# Nanobody mutations at the surface of a mouse Ly6/PLAUR domain

The nanobody covers a surface of β-strands and adjoining loops on the UPAR/Ly6 domain of mouse phospholipase A2 inhibitor and Ly6/PLAUR domain-containing protein. Every structure and binding outcome described here is computed rather than measured.

Target sequence: LTCEVCKGSGHTCSGKMKTCEDGKDACVVLVSESSTKGRKSVNTFKACMKYKDCYSGFVSTTMTPSDYMVSNAHCCQSDGCNSGSVPPPLN

Starting nanobody: QLQLVESGGGLVQAGGSMRLSCAASGFTGTYYMGWHRQAPGKQRELVAKIIMGMPSYDDSVKGRFTISRDNTKNTVYLQMNSLKVEDTAVYYCAAAVPRNGRLIMYWGQGTQVTVSS

Here is the predicted structure of the unmutated complex.
């Protein structure tokens, strides 16, 4: 299995395709928006991982009214399947 | 039953190092694992987190602290280097699993870290 691997600011990132290590049978693309101390940040992450540990879909949490995290992720099991982006976690 | 147990806290001189551990039991998988801390008279704050393998850090600890996870033991670690007096706090392990589009947060009991000058 080959997956795109990258981490970057914003709603997407681009990186090299890498052959996954033994036991990593999925590709992930994750977009996460966090707000802490009143500052927002958006990051995108792409990697190989174990499918059983990979969650597809939107999630959100709040720790205080001003501190939150929202994310969206897509998990897949074909070569290069994580090369696109997912919808932003908000809106 | 889901349980988080922290260990490794104690007293350390400024400039020193300490490693915290958090063992998670009863979890079938975790979306989020992280460390938070609370100093006397202050709000609990995020220190470091891993979201499905992606680590991130509060600016106050970036370059000094490292979060890591041992997938075989379902354990998360916080390596703390170049400790400062202002790092003194109770450090809490947190884990979260998604349910119906929301993360359900679970917290450990906390471990005291005291940095003396």
């Amino acid at each position: 299995l080959t997956c795109e691997v990258c981490k970057g600011s914003g709603h997407t990132c681009s990186g090299k395709m890498k052959t996954c290590e033994d036991g990593k049978d999925a590709c992930v693309v994750l977009v996460s928006e966090s707000s802490t101390k009143g500052r927002k940040s958006v990051n995108t992450f792409k990697a190989c991982m174990k499918y059983k540990d990979c969650y597809s879909g939107f999630v959100s949490t709040t720790m205080t009214p001003s501190d939150y995290m929202v994310s969206n992720a897509h998990c897949c099991q074909s070569d290069g399947c994580n090369s696109g982006s997912v919808p932003p976690p908000l809106n | 039953q889901l349980q988080l147990v922290e260990s490794g806290g104690g007293l350390v001189q400024a400039g020193g190092s300490m490693r915290l551990s958090c063992a998670a039991s009863g979890f079938t998988g975790t979306y989020y694992m992280g460390w938070h801390r609370q100093a006397p008279g202050k709000q609990r704050e995020l220190v470091a987190k891993i979201i499905m393998g992606m680590p991130s850090y509060d600016d106050s600890v970036k370059g000094r602290f490292t979060i890591s996870r041992d997938n075989t033991k379902n354990t998360v670690y916080l390596q703390m280097n170049s400790l400062k007096v202002e790092d003194t706090a109770v450090y809490y392990c947190a884990a979260a699993v998604p349910r119906n589009g929301r993360l359900i947060m679970y917290w450990g009991q906390g471990t005291q870290v005291t940095v003396s000058s």

Numbering is sequential along each chain, without an antibody scheme. Each step mutates the parent sequence, meaning the best nanobody so far.

## CDR1 and CDR2 against the strands

According to the prediction, the p.Tyr31Ile, p.Lys49Leu and p.Arg102Tyr variant binds far worse than the parent sequence. The new aliphatic side chains cannot supply the hydrogen bonds from binder Tyr31 to target Ser71 and from binder Lys49 to target Ser34. The variant cannot be placed reliably, however, so its contacts are unknown and no single mutation can be blamed.

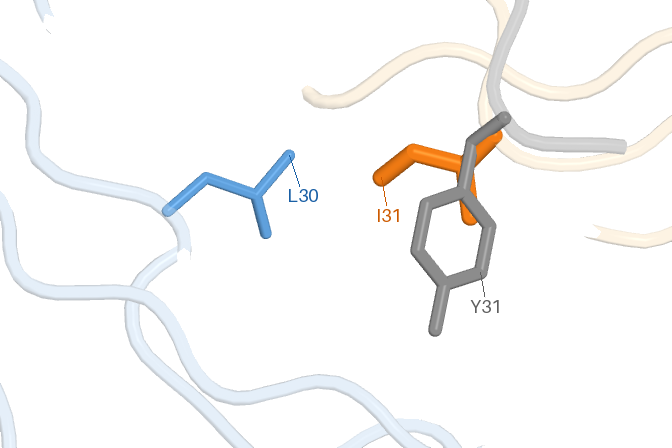
p.Tyr31Ile near target Leu30, with the old binder overlaid on the new pose (old side chain gray, new orange, target blue). Only one of the repeated predictions is pictured each time, with dashes for its possible hydrogen bonds; the discussion ignores those that don't recur across predictions.

Together, p.Thr30Ile, p.Tyr31Phe and p.Ile51Leu leave the predicted hold about as it was. Binder Phe31 lacks the hydroxyl that bonds to target Ser71, but its ring still rests against target Tyr55 and Val59. Binder Leu51 keeps target Met69 while losing Leu30, and binder Ile30 only grazes target Asp53.

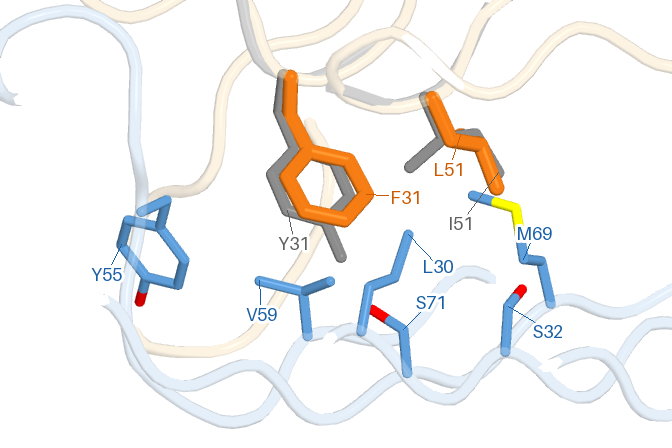
p.Tyr31Phe and p.Ile51Leu beside target Leu30, Tyr55, Val59, Met69 and Ser71.

The next step combines p.Tyr31Phe, p.Ile51Leu and p.Gly53Leu, with no net effect on modelled binding. Binder Leu53 packs against target Phe45, which glycine hardly reaches. Binder positions 31 and 51 meanwhile lose target Tyr55, Ser71 and Leu30, so gains and losses may cancel.

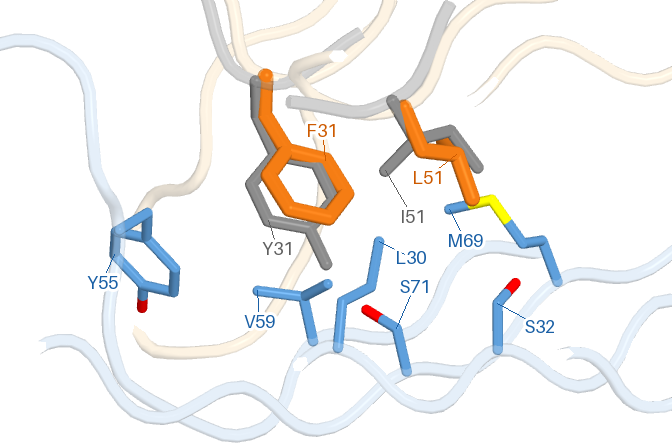
p.Tyr31Phe and p.Ile51Leu with target Leu30, Ser32, Tyr55, Val59 and Met69.

## Backbone contacts and the Phe45 patch of the target

Judged against the parent sequence, the p.Pro55Glu variant's predicted hold is firmer, and the mutation is carried forward. Both residues make the same backbone hydrogen bond to target Lys7, so the contacts do not explain the gain.

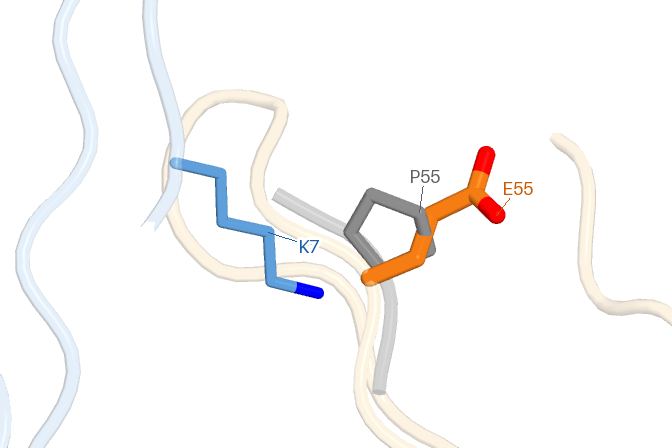
p.Pro55Glu next to target Lys7.

Computed binding with p.Gly101Ser holds steady, and the parent sequence stays. The hydrogen bond to target Ser60 joins the two backbones, and serine makes it as glycine does.

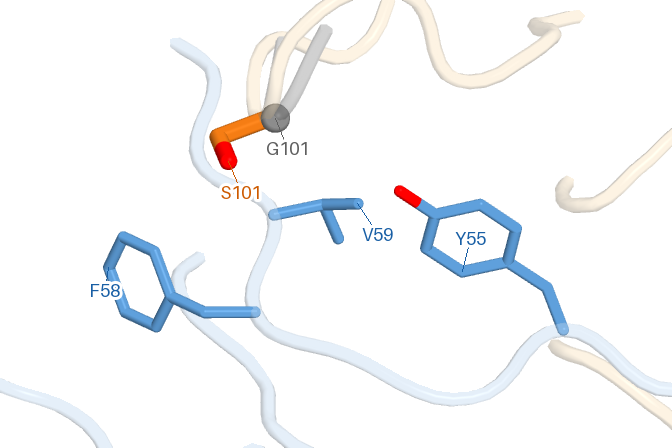
p.Gly101Ser near target Tyr55, Phe58 and Val59.

Set against the parent sequence, the p.Gly53Leu and p.Ser56Leu variant shows slightly superior predicted binding, and both mutations are kept. Binder Leu53 lies against target Phe45 and Met49, and binder Leu56 reaches target Asn43, where the old residues make little or no contact. Added nonpolar packing plausibly helps, although the two contributions cannot be separated.

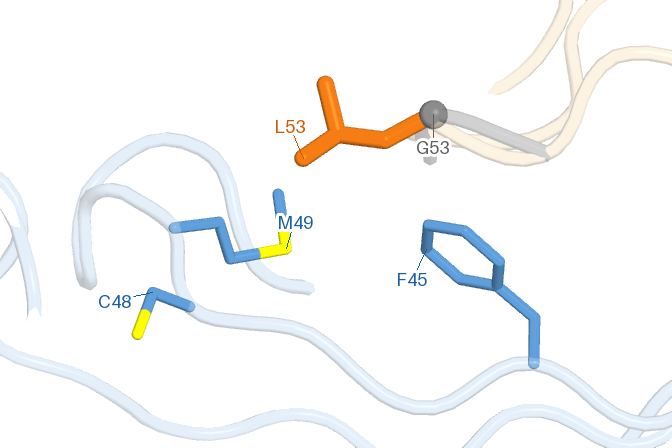
p.Gly53Leu beside target Phe45, Cys48 and Met49.

## Around target Tyr55, Met69 and Lys7

The p.Tyr31Phe, p.Ile51Leu and p.Glu55Pro variant is predicted to bind much like the parent sequence. Binder Phe31 loses the bond to target Ser71 but picks up target Leu30, which binder Leu51 gives up. Binder Pro55 preserves the backbone bond to target Lys7.

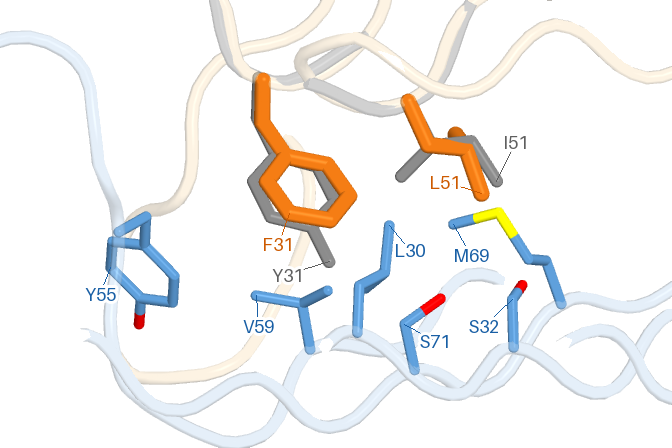
p.Tyr31Phe and p.Ile51Leu among target Leu30, Tyr55, Val59, Met69 and Ser71.

Combining p.Tyr31Phe, p.Ile51Leu and p.Arg99His leaves the modelled hold essentially unchanged. Binder positions 31 and 51 retain only target Val59 and Met69, respectively, and position 99 makes no lasting contact either way. New salt bridges from binder Asp58 and Asp59 to target Arg39 may compensate.

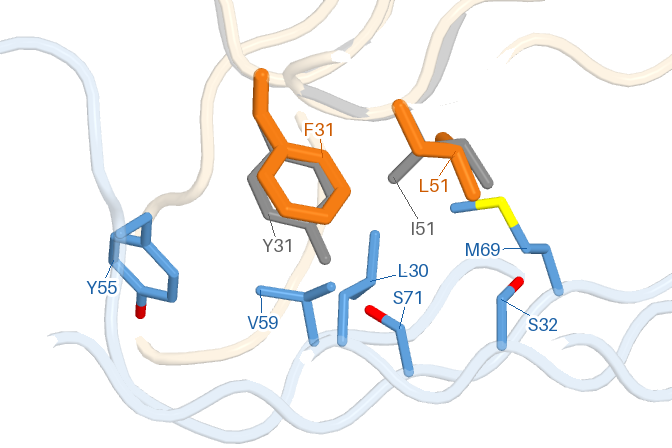
p.Tyr31Phe and p.Ile51Leu near target Leu30, Tyr55, Val59 and Met69.

The binder is next changed by p.Glu55Pro alone, with no net effect on predicted binding. The backbone bond to target Lys7 persists, and binder Met54 regains packing against that lysine. Glutamate stays, but its earlier advantage appears to depend on the surrounding sequence.

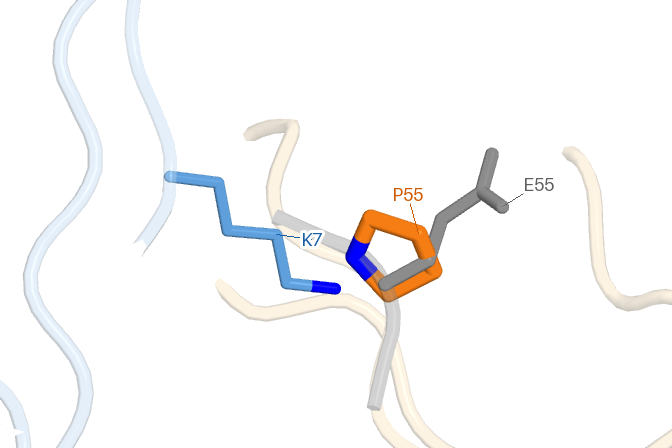
p.Glu55Pro next to target Lys7.

With p.Tyr31Phe and p.Arg99His, the computed hold is neither firmer nor looser than that of the parent sequence. Binder Phe31 keeps target Tyr55 and Val59 without the Ser71 bond, suggesting that the hydroxyl is dispensable. Binder His99, like arginine, finds no steady partner on the target.

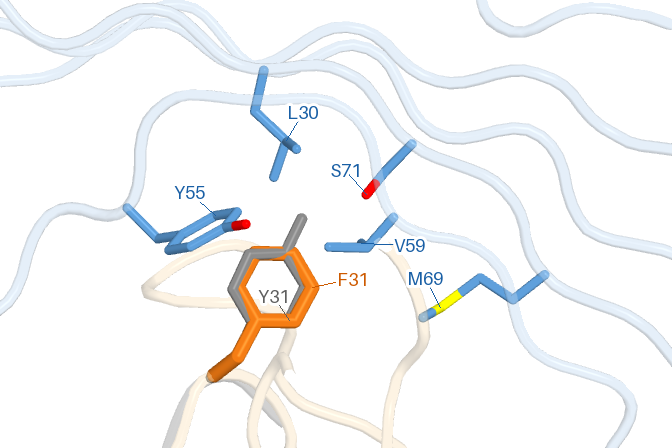
p.Tyr31Phe with target Tyr55, Val59 and Ser71.

Predicted binding with p.Tyr32Met holds level, and tyrosine is retained. Either side chain packs against target Met69, so this contact does not seem to need a ring. Elsewhere, binder Asn71 gains a hydrogen bond to target Asp53, while binder Glu45 loses its salt bridge to target Lys37.

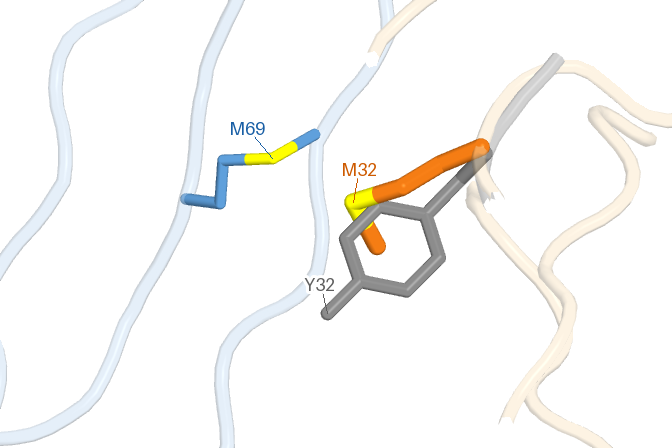
p.Tyr32Met beside target Met69.

## CDR3 and the target strand around Ser60

Compared with the parent sequence, the p.Tyr31Phe, p.Ala96Gly and p.Arg99His variant has superior predicted binding, and all three mutations are carried forward. The same parent gains nothing from p.Tyr31Phe and p.Arg99His as a pair, which points to p.Ala96Gly. Neither alanine nor glycine there steadily touches the target, but binder Leu103 gains a backbone hydrogen bond to target Thr61, and binder Tyr32 and Met105 meet target Met63. Removing the methyl group may let CDR3 settle differently.

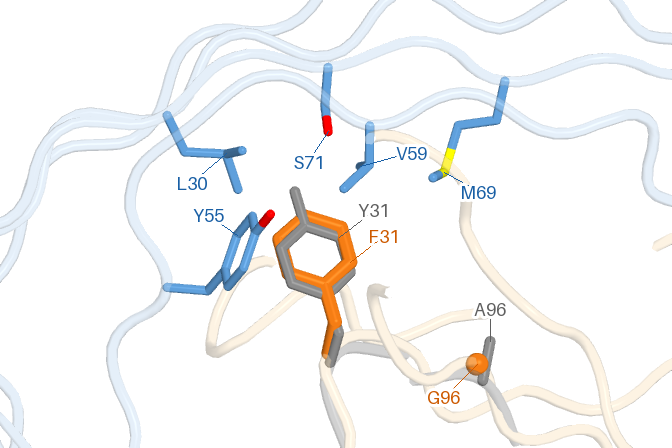
p.Tyr31Phe and p.Ala96Gly, with target Leu30, Tyr55, Val59 and Met69.

According to the prediction, the p.Phe31Tyr, p.Leu56Thr and p.Pro98Ile variant binds about as well as the parent sequence. Binder Tyr31 restores the bond to target Ser71, while binder Thr56 lets go of target Asn43. Binder Ile98 covers target Tyr55 and Val59 as proline does, though binder Gly101 loses its backbone bond to target Ser60.

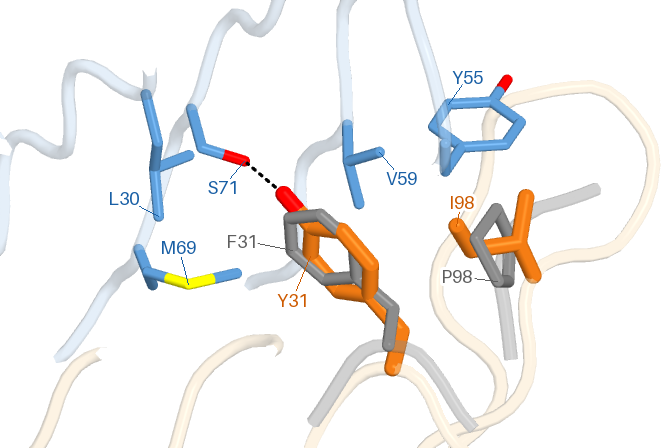
p.Phe31Tyr and p.Pro98Ile near target Tyr55, Val59 and Ser71.

The mutation p.Gly101Trp leaves the expected hold as it was. The backbone bond to target Ser60 survives and the large ring adds no packing, consistent with a position that works through its main chain.

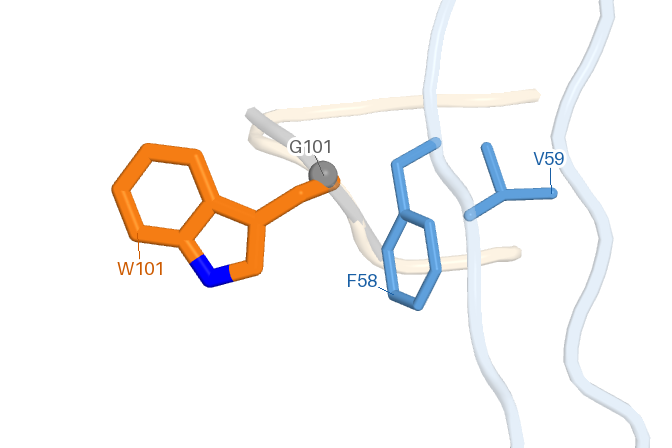
p.Gly101Trp beside target Phe58 and Val59.

The binder is changed by p.Met105Trp, and no net effect on modelled binding follows. Tryptophan keeps the packing against target Thr61 and Met63 and adds a hydrogen bond to Thr61. Binder Leu103 loses its backbone bond to target Ser60, which may offset that addition.

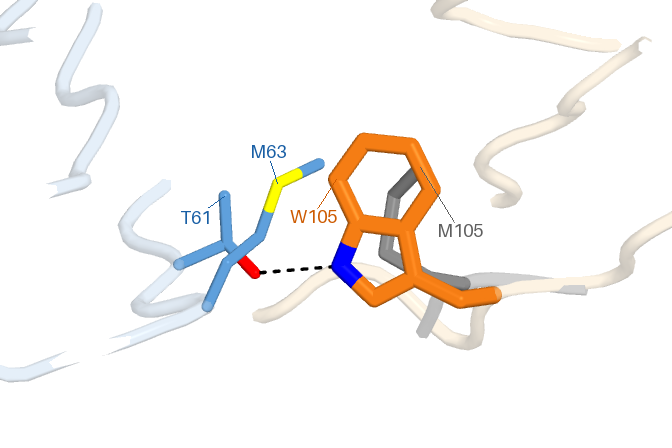
p.Met105Trp with target Thr61 and Met63.

## CDR2 and the patch around target Met49

Judged against the parent sequence, the predicted hold with p.Met52Leu, p.Leu53Ile and p.Gly101Leu is about equally firm. Binder Leu52 only brushes the target, whereas methionine packs against target Leu30, Met49, Cys54 and Tyr55. Binder Ile53 preserves the contacts with target Phe45 and Met49, and binder Leu101 adds target Phe58, perhaps making up some of the loss.

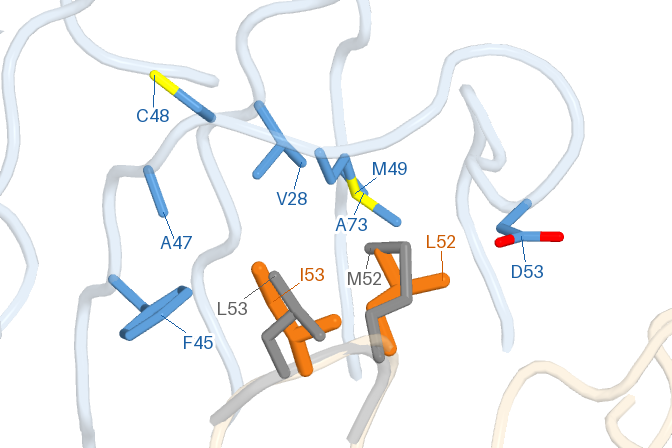
p.Met52Leu and p.Leu53Ile among target Val28, Phe45, Met49, Asp53 and Ala73.

Predicted binding with p.Phe31Met, p.Met52His and p.Leu56Thr worsens, and the parent sequence is kept. Binder Met31 still meets target Tyr55 and Val59, binder His52 trades target Leu30 for a hydrogen bond to the backbone of target Tyr55, and binder Thr56 loses target Asn43. Since p.Leu56Thr is tolerated in an earlier combination, the missing ring at 31 or the polar side chain at 52 may be responsible, but neither is tested alone.

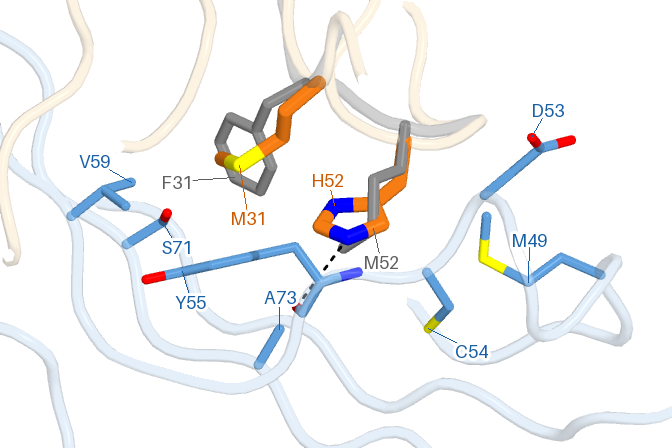
p.Met52His and p.Phe31Met near target Met49, Cys54, Tyr55 and Val59.

## The whole interface

The best design carries p.Tyr31Phe, p.Gly53Leu, p.Pro55Glu, p.Ser56Leu, p.Ala96Gly and p.Arg99His. It is predicted to bind far better than the starting nanobody, with moderate confidence in the modelled interface.

Final nanobody: QLQLVESGGGLVQAGGSMRLSCAASGFTGTFYMGWHRQAPGKQRELVAKIIMLMELYDDSVKGRFTISRDNTKNTVYLQMNSLKVEDTAVYYCAAGVPHNGRLIMYWGQGTQVTVSS

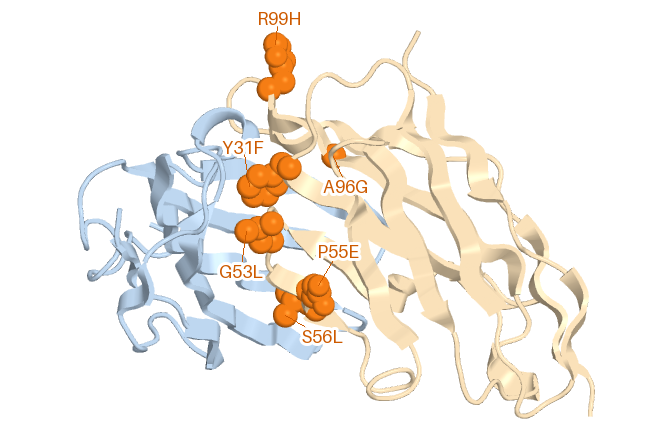
The final complex, with the target pale blue, the binder pale orange and side chains that differ from the start as orange spheres.

The predictions favor broad nonpolar coverage of this target's strands. An aromatic residue at binder position 31, with proline or isoleucine at 98, covers target Tyr55 and Val59. Tyrosine or methionine at binder 32 and isoleucine or leucine at 51 suit target Met69. In CDR2, methionines at 52 and 54 and leucines at 53 and 56 span target Leu30, Asn43, Phe45 and Met49, although some substitutions there are tolerated.

In CDR3, the models favor glycine at 96, backbone pairing of 101 and 103 with target Ser60, and a large hydrophobic residue at 105 against target Thr61 and Met63. Binder position 101 accepts side chains from small to bulky, and 55 also bonds through its backbone, with glutamate preferred only in one setting. Binder Glu45 and Lys49 supply polar contacts to target Lys37 and Ser34.

The predictions disfavor both combinations that remove the aromatic ring at binder 31 while changing the polarity of 49 or 52, though the individual causes remain unresolved. They also give little reason to pursue an extra hydrogen bond or salt bridge for its own sake, since several variants gain one without better predicted binding.